# Shaping a nanobody for a helical patch on an AMP-binding enzyme

A lone histidine, able both to hydrogen bond and to offer a flat ring for packing, is the most distinctive residue of this site. It belongs to an AMP-binding enzyme from Microbacteriaceae, and the sequence used may be just one domain of that protein. The site is mostly helical, with a short stretch of strand and a little loop.

Target sequence: MGGELVAPVEVELVLSGGPGVSQAFVAGIPDDRYGEVGWAWIVANEDAVIDERELLAHARTHLAPFKVPRGITVLTAEELPMTTTGKIQKYLLVQRITG

The starting binder was a 126-residue nanobody (VHH), numbered here sequentially along the chain: QVQLVESGGGLVQAGGSLRLSCAASGNIGSINLTGWYRQTPGSQRELVATIFSENGNYAGNTNYVDSVKGRFTISGDNAKNTVYLQMSSLKPEDTAVYYCNLLTRYYDRTKAYNYWGQGTQVTVSS

Predicted complex (target, then binder):
């Protein structure tokens, strides 16, 4: 259930192959019942619209149920929190949900 | 380009065993999810088992549908670019065409690529 029980790169791999997805980032977020659950942040291909139901259905065809993210948030590339060297700062993504 | 070739299917008596192989050729990425799926006529293709690897390390990150747990084992051999499905205690309901699927990502890219094999028939007689 937490990030240590699910490799984010495996889930990111599956989501990156989903319809309309350019980039996928996965991290754990706090959950009162399970301690931590997976969440996905998605950047769409140019002019694509992400359908959350369709994307999660895609994930279910490739992943065990406990690995499927609880939900997704769609972002533009400009909204991604990056370091000056171009590294994704996932903790800021998580903070946006928890704060 | 990646091509997947399944082999090892055939006719076997109930209770018997088969080992399916999925040999991958071409430029395979460094982050891979390989799976076996099966399909009977008139039905949707269903997941059987998956194995995840990163940089050729198959470190036991596997998944199985409940109906095959304890009977089927998925494994990989990095040196041969081949993933196996060891099928034991076969039942007539395991009869289907078995397909290999590879979802692969190249190290310096964000997009994942999806490849399917042509399928191999498994027939389990009573």
């Amino acid at each position: 259930m937490g990030g240590e029980l699910v490799a984010p790169v495996e889930v990111e791999l599956v989501l990156s192959g989903g319809p309309g997805v350019s980039q996928a980032f996965v991290a754990g977020i706090p959950d009162d019942r399970y301690g931590e659950v997976g969440w996905a942040w998605i950047v769409a291909n140019e002019d694509a619209v992400i359908d959350e139901r369709e994307l999660l259905a895609h994930a279910r065809t490739h992943l065990a149920p406990f690995k499927v993210p609880r939900g997704i948030t769609v972002l533009t590339a400009e909204e991604l929190p990056m370091t000056t060297t171009g590294k994704i700062q996932k903790y800021l993504l998580v903070q946006r949900i928890t704060g | 380009q990646v091509q997947l070739v399944e082999s090892g299917g055939g006719l076997v008596q109930a209770g018997g065993s088969l080992r399916l192989s999925c040999a991958a050729s071409g430029n395979i990425g460094s982050i891979n999810l390989t799976g076996w799926y099966r399909q009977t006529p008139g039905s949707q293709r269903e997941l059987v088992a998956t194995i995840f690897s990163e940089n050729g390390n198959y470190a036991g990150n596997t998944n199985y549908v409940d109906s095959v747990k304890g009977r089927f084992t998925i494994s990989g051999d990095n040196a041969k670019n081949t993933v196996y499905l060891q099928m034991s205690s076969l039942k007539p309901e395991d009869t289907a065409v078995y397909y290999c699927n590879l979802l692969t990502r190249y190290y310096d890219r964000t997009k994942a690529y999806n490849y399917w094999g042509q399928g191999t028939q498994v027939t389990v007689s009573s």

Every structure and binding outcome below came from computation, not measurement. A script chose the mutations and made each on the best design so far. The starting nanobody could not be placed on the target with confidence.

## CDR2 position 52 and the other binding loops

Mutating the binder's phenylalanine 52 to proline, in CDR2, was predicted to reduce affinity compared with the starting design. Neither version docked reliably, so no particular lost contact could be blamed. Proline removes the aromatic ring and restricts the backbone, and either might have mattered.

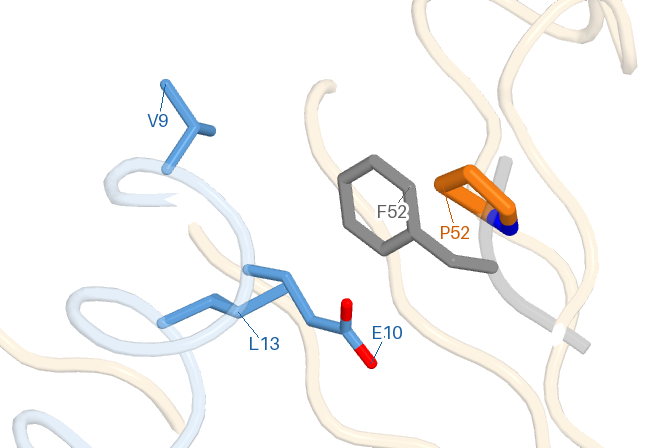
Phenylalanine 52 to proline, with the old side chain in gray, the new one in orange and the target's Val9, Glu10 and Leu13 in blue. Dashes in these pictures mark polar contacts in a single prediction; the description keeps to bonds found in a majority of the models.

The phenylalanine 52 to leucine variant was expected to bind about as well as the starting design, and it was not carried forward. Its placement was also uncertain. Leucine is fairly large and wholly nonpolar, which suggested that those properties might count for more than aromaticity.

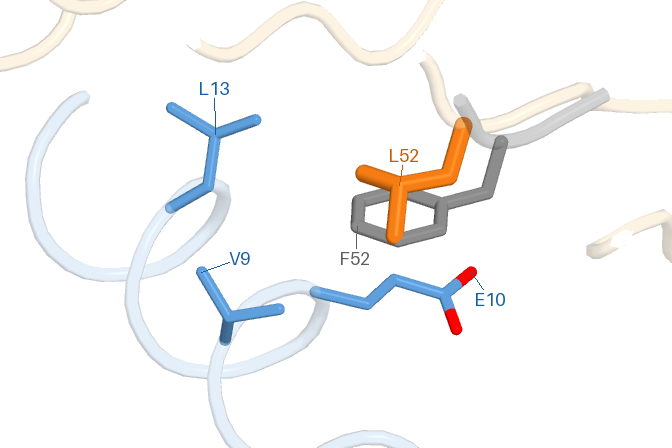
Phenylalanine 52 to leucine, shown with target Val9, Glu10 and Leu13.

For phenylalanine 52 to glycine, the predicted outcome was a loss against the starting design. The model again settled on no trustworthy arrangement. Glycine leaves no side chain to bury and loosens the backbone, both plausible costs.

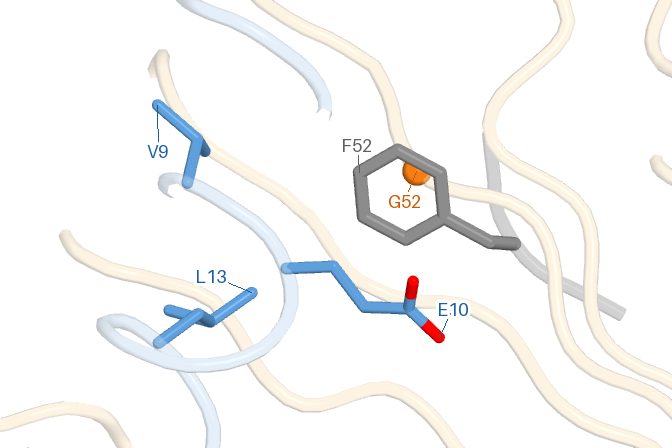
Phenylalanine 52 to glycine, with Val9, Glu10 and Leu13 of the target.

With phenylalanine 52 to alanine, the modelled interface became weaker than the original, and the docking stayed unresolved. Alanine lacks glycine's unusual flexibility, so missing bulk was the simpler reading of both results.

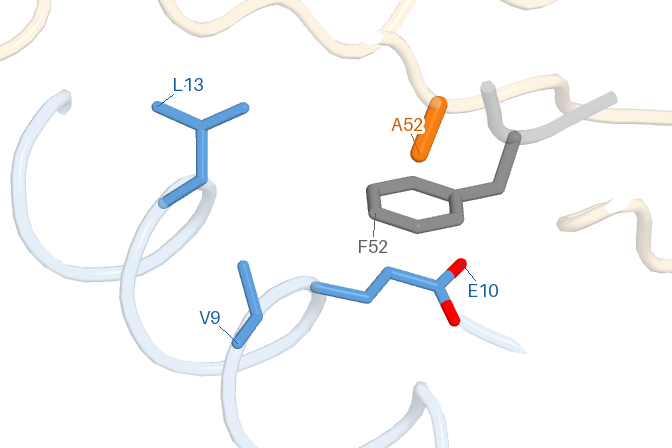
Phenylalanine 52 to alanine, alongside target Val9, Glu10 and Leu13.

Changing leucine 103 to tyrosine, in CDR3, was predicted to lower affinity relative to the starting design. A long ring with a polar tip may have fitted less easily than a compact aliphatic group, but there were no dependable contacts to check that against.

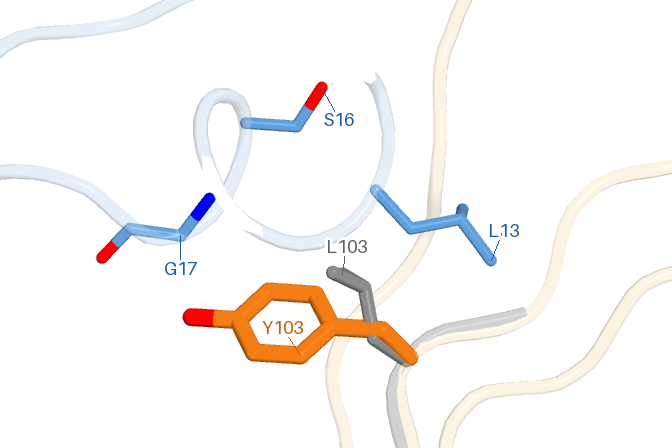
Leucine 103 to tyrosine with target Leu13, Ser16 and Gly17, the old binder laid onto the new pose.

Back in CDR2, the phenylalanine 52 to arginine variant was expected to bind less tightly than the starting design. It too lacked a credible binding mode. Arginine is large but charged, so size alone did not appear to be enough here.

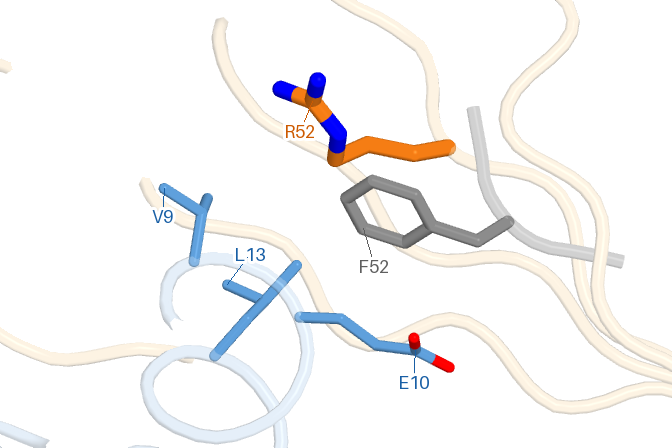
Phenylalanine 52 to arginine, shown with target Val9, Glu10 and Leu13.

Asparagine 32 to leucine, in CDR1, came out as a predicted loss against the starting design. It exchanged a hydrogen-bonding amide for a nonpolar group of similar size. With both complexes uncertain, the contacts offered no explanation.

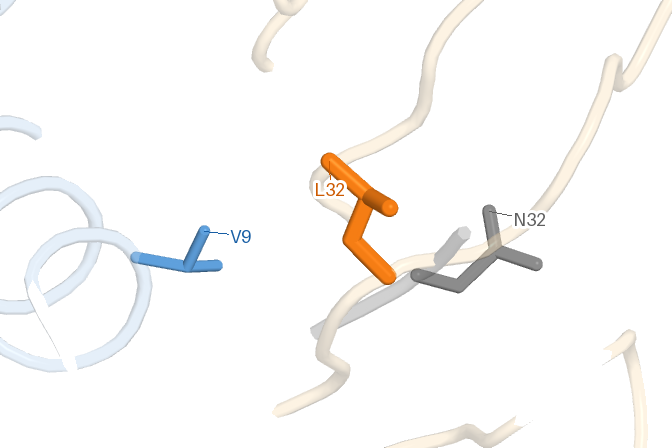
Asparagine 32 to leucine with target Val9, the old binder superimposed on the new pose.

Under phenylalanine 52 to histidine, the computed interface was weaker than the original. No firm placement emerged. Histidine keeps a flat ring but is smaller and more polar, hinting that a ring was a poor substitute for hydrophobic surface.

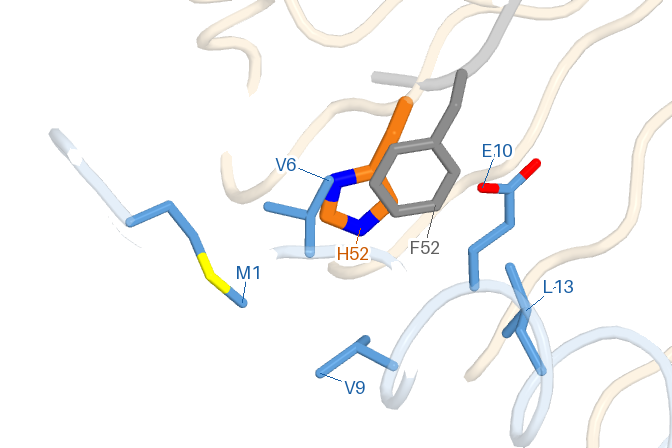
Phenylalanine 52 to histidine, with target residues including Val6, Val9, Glu10 and Leu13.

Swapping phenylalanine 52 to glutamine was predicted to reduce affinity from the starting level, again without a reliable complex. Glutamine is roughly the size of the tolerated leucine, so its polar amide was the likely liability.

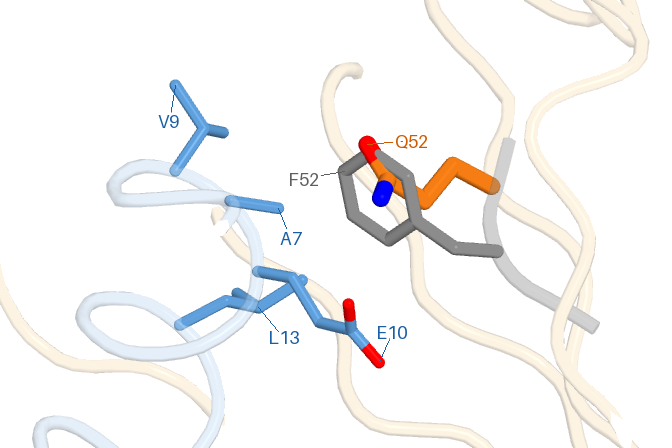
Phenylalanine 52 to glutamine, shown with target Ala7, Val9, Glu10 and Leu13.

The phenylalanine 52 to threonine variant was expected to bind more weakly than the starting design, and its position on the target remained doubtful. Threonine is both short and polar. The pattern at position 52 therefore suggested a need for bulk and hydrophobicity together.

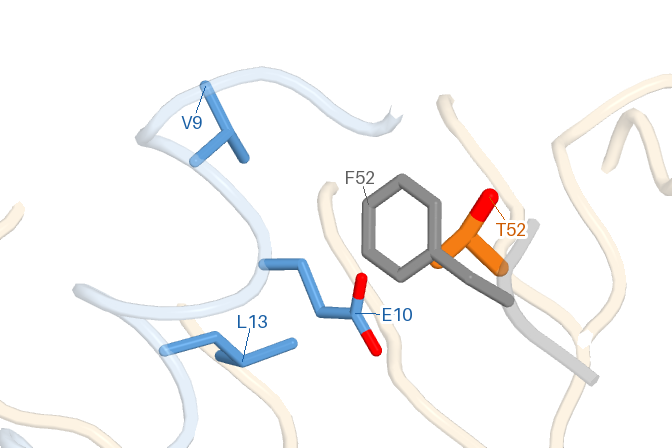
Phenylalanine 52 to threonine, alongside target Val9, Glu10 and Leu13.

For leucine 33 to aspartate, in CDR1, the prediction was a loss, leaving the starting design as the best so far. Neither structure gave usable contacts. Putting a charge in place of a hydrophobic group can be costly if the position becomes buried, although that was only an inference here.

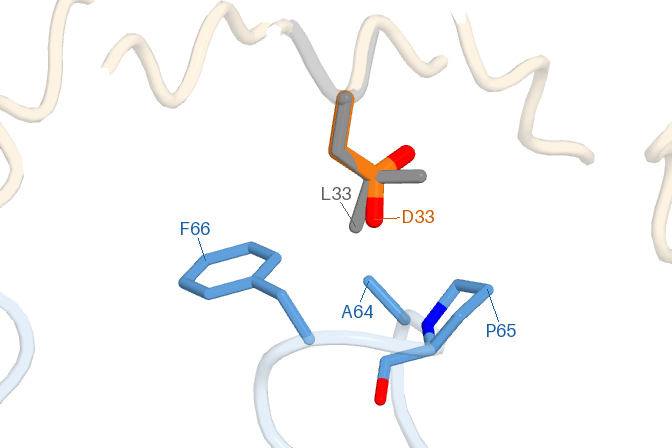
Leucine 33 to aspartate with target Ala64, Pro65 and Phe66, the old binder laid onto the new pose.

## The base of CDR3

With asparagine 101 to arginine, the modelled interface became far stronger than the original, and this variant became the best design so far. Where the asparagine version had no dependable placement, Arg101 hydrogen bonded to the backbone of the target's Gly17 and rested against that residue. Glycine leaves its backbone accessible, and arginine is long and rich in hydrogen bond donors. That reach may have helped settle the nanobody into one orientation.

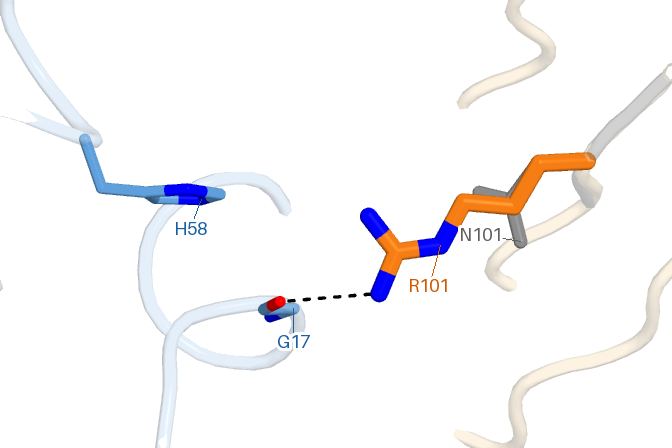
Asparagine 101 to arginine with target Gly17 and His58, the old binder superimposed on the new pose.

## CDR1 and CDR3 along the Val9 to Gly17 helix

Mutating isoleucine 31 to tryptophan, in CDR1, was predicted to enhance affinity over the Arg101 design, and it was carried forward. Both side chains lay against the target's Val9, but the broad indole ring probably covered that nonpolar residue more fully. The binder's framework Leu47 also gained a contact with target Thr61, so a small shift of the whole nanobody may have contributed.

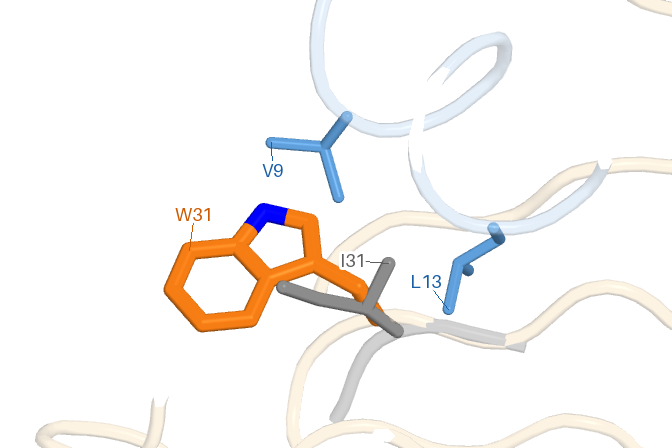
Isoleucine 31 to tryptophan, shown with target Val9 and Leu13.

The arginine 105 to tryptophan variant, in CDR3, was expected to bind far less tightly than the best design so far, and it was dropped. Arg105 had formed a salt bridge with the target's Glu12, whereas the tryptophan version could no longer be docked with confidence. A neutral ring cannot replace that charge pairing, and its rigid bulk may have added to the trouble.

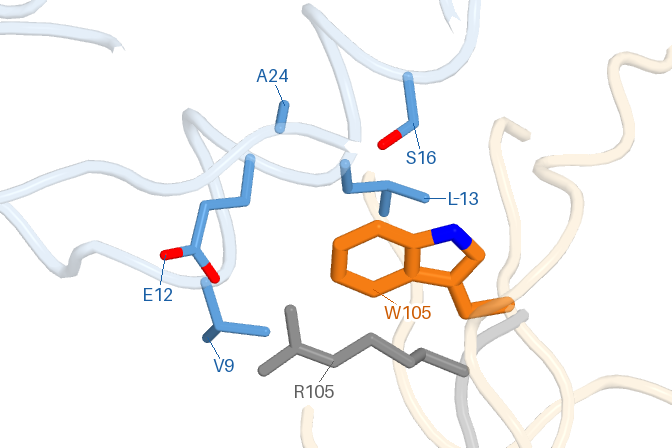
Arginine 105 to tryptophan, with target Val9, Glu12, Leu13, Ser16 and Ala24.

For leucine 103 to isoleucine, the predicted outcome was a gain over the design carrying Arg101 and Trp31, making this the best design so far. Leu103 had touched the target's Leu13 and Gly17, while Ile103 touched only Leu13. The binder's Asn63 also lost its packing against target Leu63, so the contacts did not explain the gain. Isoleucine branches closer to the backbone and may simply have fitted better or steadied the base of the loop. The earlier tyrosine result also fitted a preference for a compact aliphatic residue.

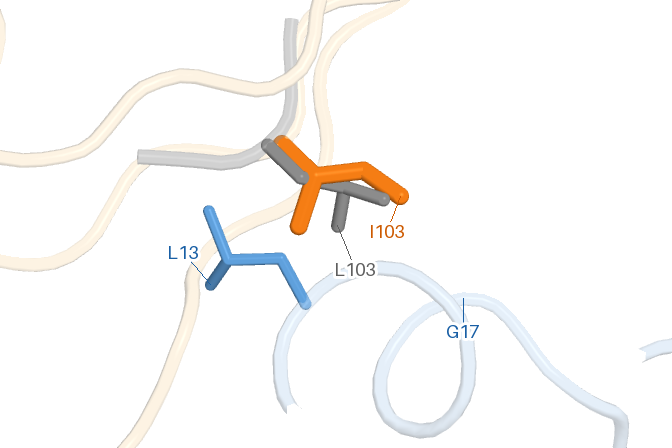
Leucine 103 to isoleucine, shown with target Leu13 and Gly17.

Under the reversion of arginine 101 to asparagine, the modelled interface was about as strong as in the best design so far, and Arg101 was kept. The hydrogen bond and packing with target Gly17 disappeared, and Asn101 found no consistent partner. Arginine had made a large difference in the starting nanobody, yet it was dispensable here. Presumably Trp31 and Ile103 now supported the interface well enough without it, though this comparison could not divide the credit between them.

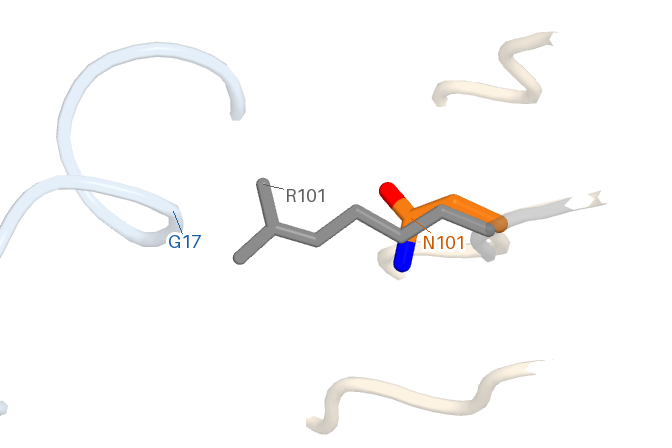
Arginine 101 to asparagine, shown with target Gly17.

## The whole interface

The best design overall combined isoleucine 31 to tryptophan, asparagine 101 to arginine and leucine 103 to isoleucine. It was predicted to bind far better than the start, with a confidently modelled interface.

Final sequence: QVQLVESGGGLVQAGGSLRLSCAASGNIGSWNLTGWYRQTPGSQRELVATIFSENGNYAGNTNYVDSVKGRFTISGDNAKNTVYLQMSSLKPEDTAVYYCRLITRYYDRTKAYNYWGQGTQVTVSS

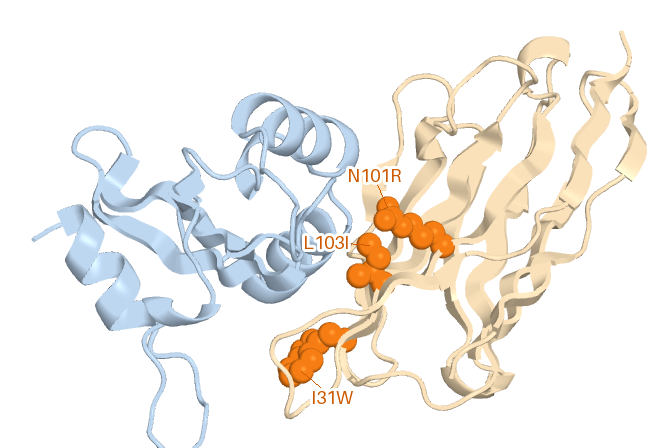
The final complex, with the target in pale blue, the binder in pale orange and the side chains that differ from the start as orange spheres.

The predictions favored hydrophobic cover for the target's Val9, Leu13 and Val14. The binder's Trp31 met Val9, Leu33 met Leu13 and Val14, Ile103 met Leu13, and Phe52 lay across Val9, Glu10 and Leu13. In hindsight, that setting suggested why only leucine matched phenylalanine among the substitutions at 52, although those comparisons all involved uncertain structures.

Polar contacts surrounded this patch. The binder's Arg105 paired with target Glu12 and also touched Val9, while Arg101 reached the Gly17 backbone. On the target's strand, Gln23 hydrogen bonded with binder Thr110 and touched Lys111, and Phe25 lay against Thr110.

The framework engaged the target's distinctive His62: Tyr37 hydrogen bonded and packed with it, Leu47 leaned against it, and Asn63 bonded to its backbone. The binder's Asn61 also hydrogen bonded to target Glu10. These framework and strand-facing positions were never mutated, so their importance was untested.

For this target, the predictions favored a broad aromatic at binder position 31, large nonpolar residues at 33 and 52, isoleucine at 103, and a positive charge at 105 facing Glu12. Arginine at 101 helped the weak starting design but became optional later. They disfavored small, polar or charged residues and proline at 52, leucine at 32, aspartate at 33, tyrosine at 103 and, most strongly, trading the salt bridge at 105 for tryptophan.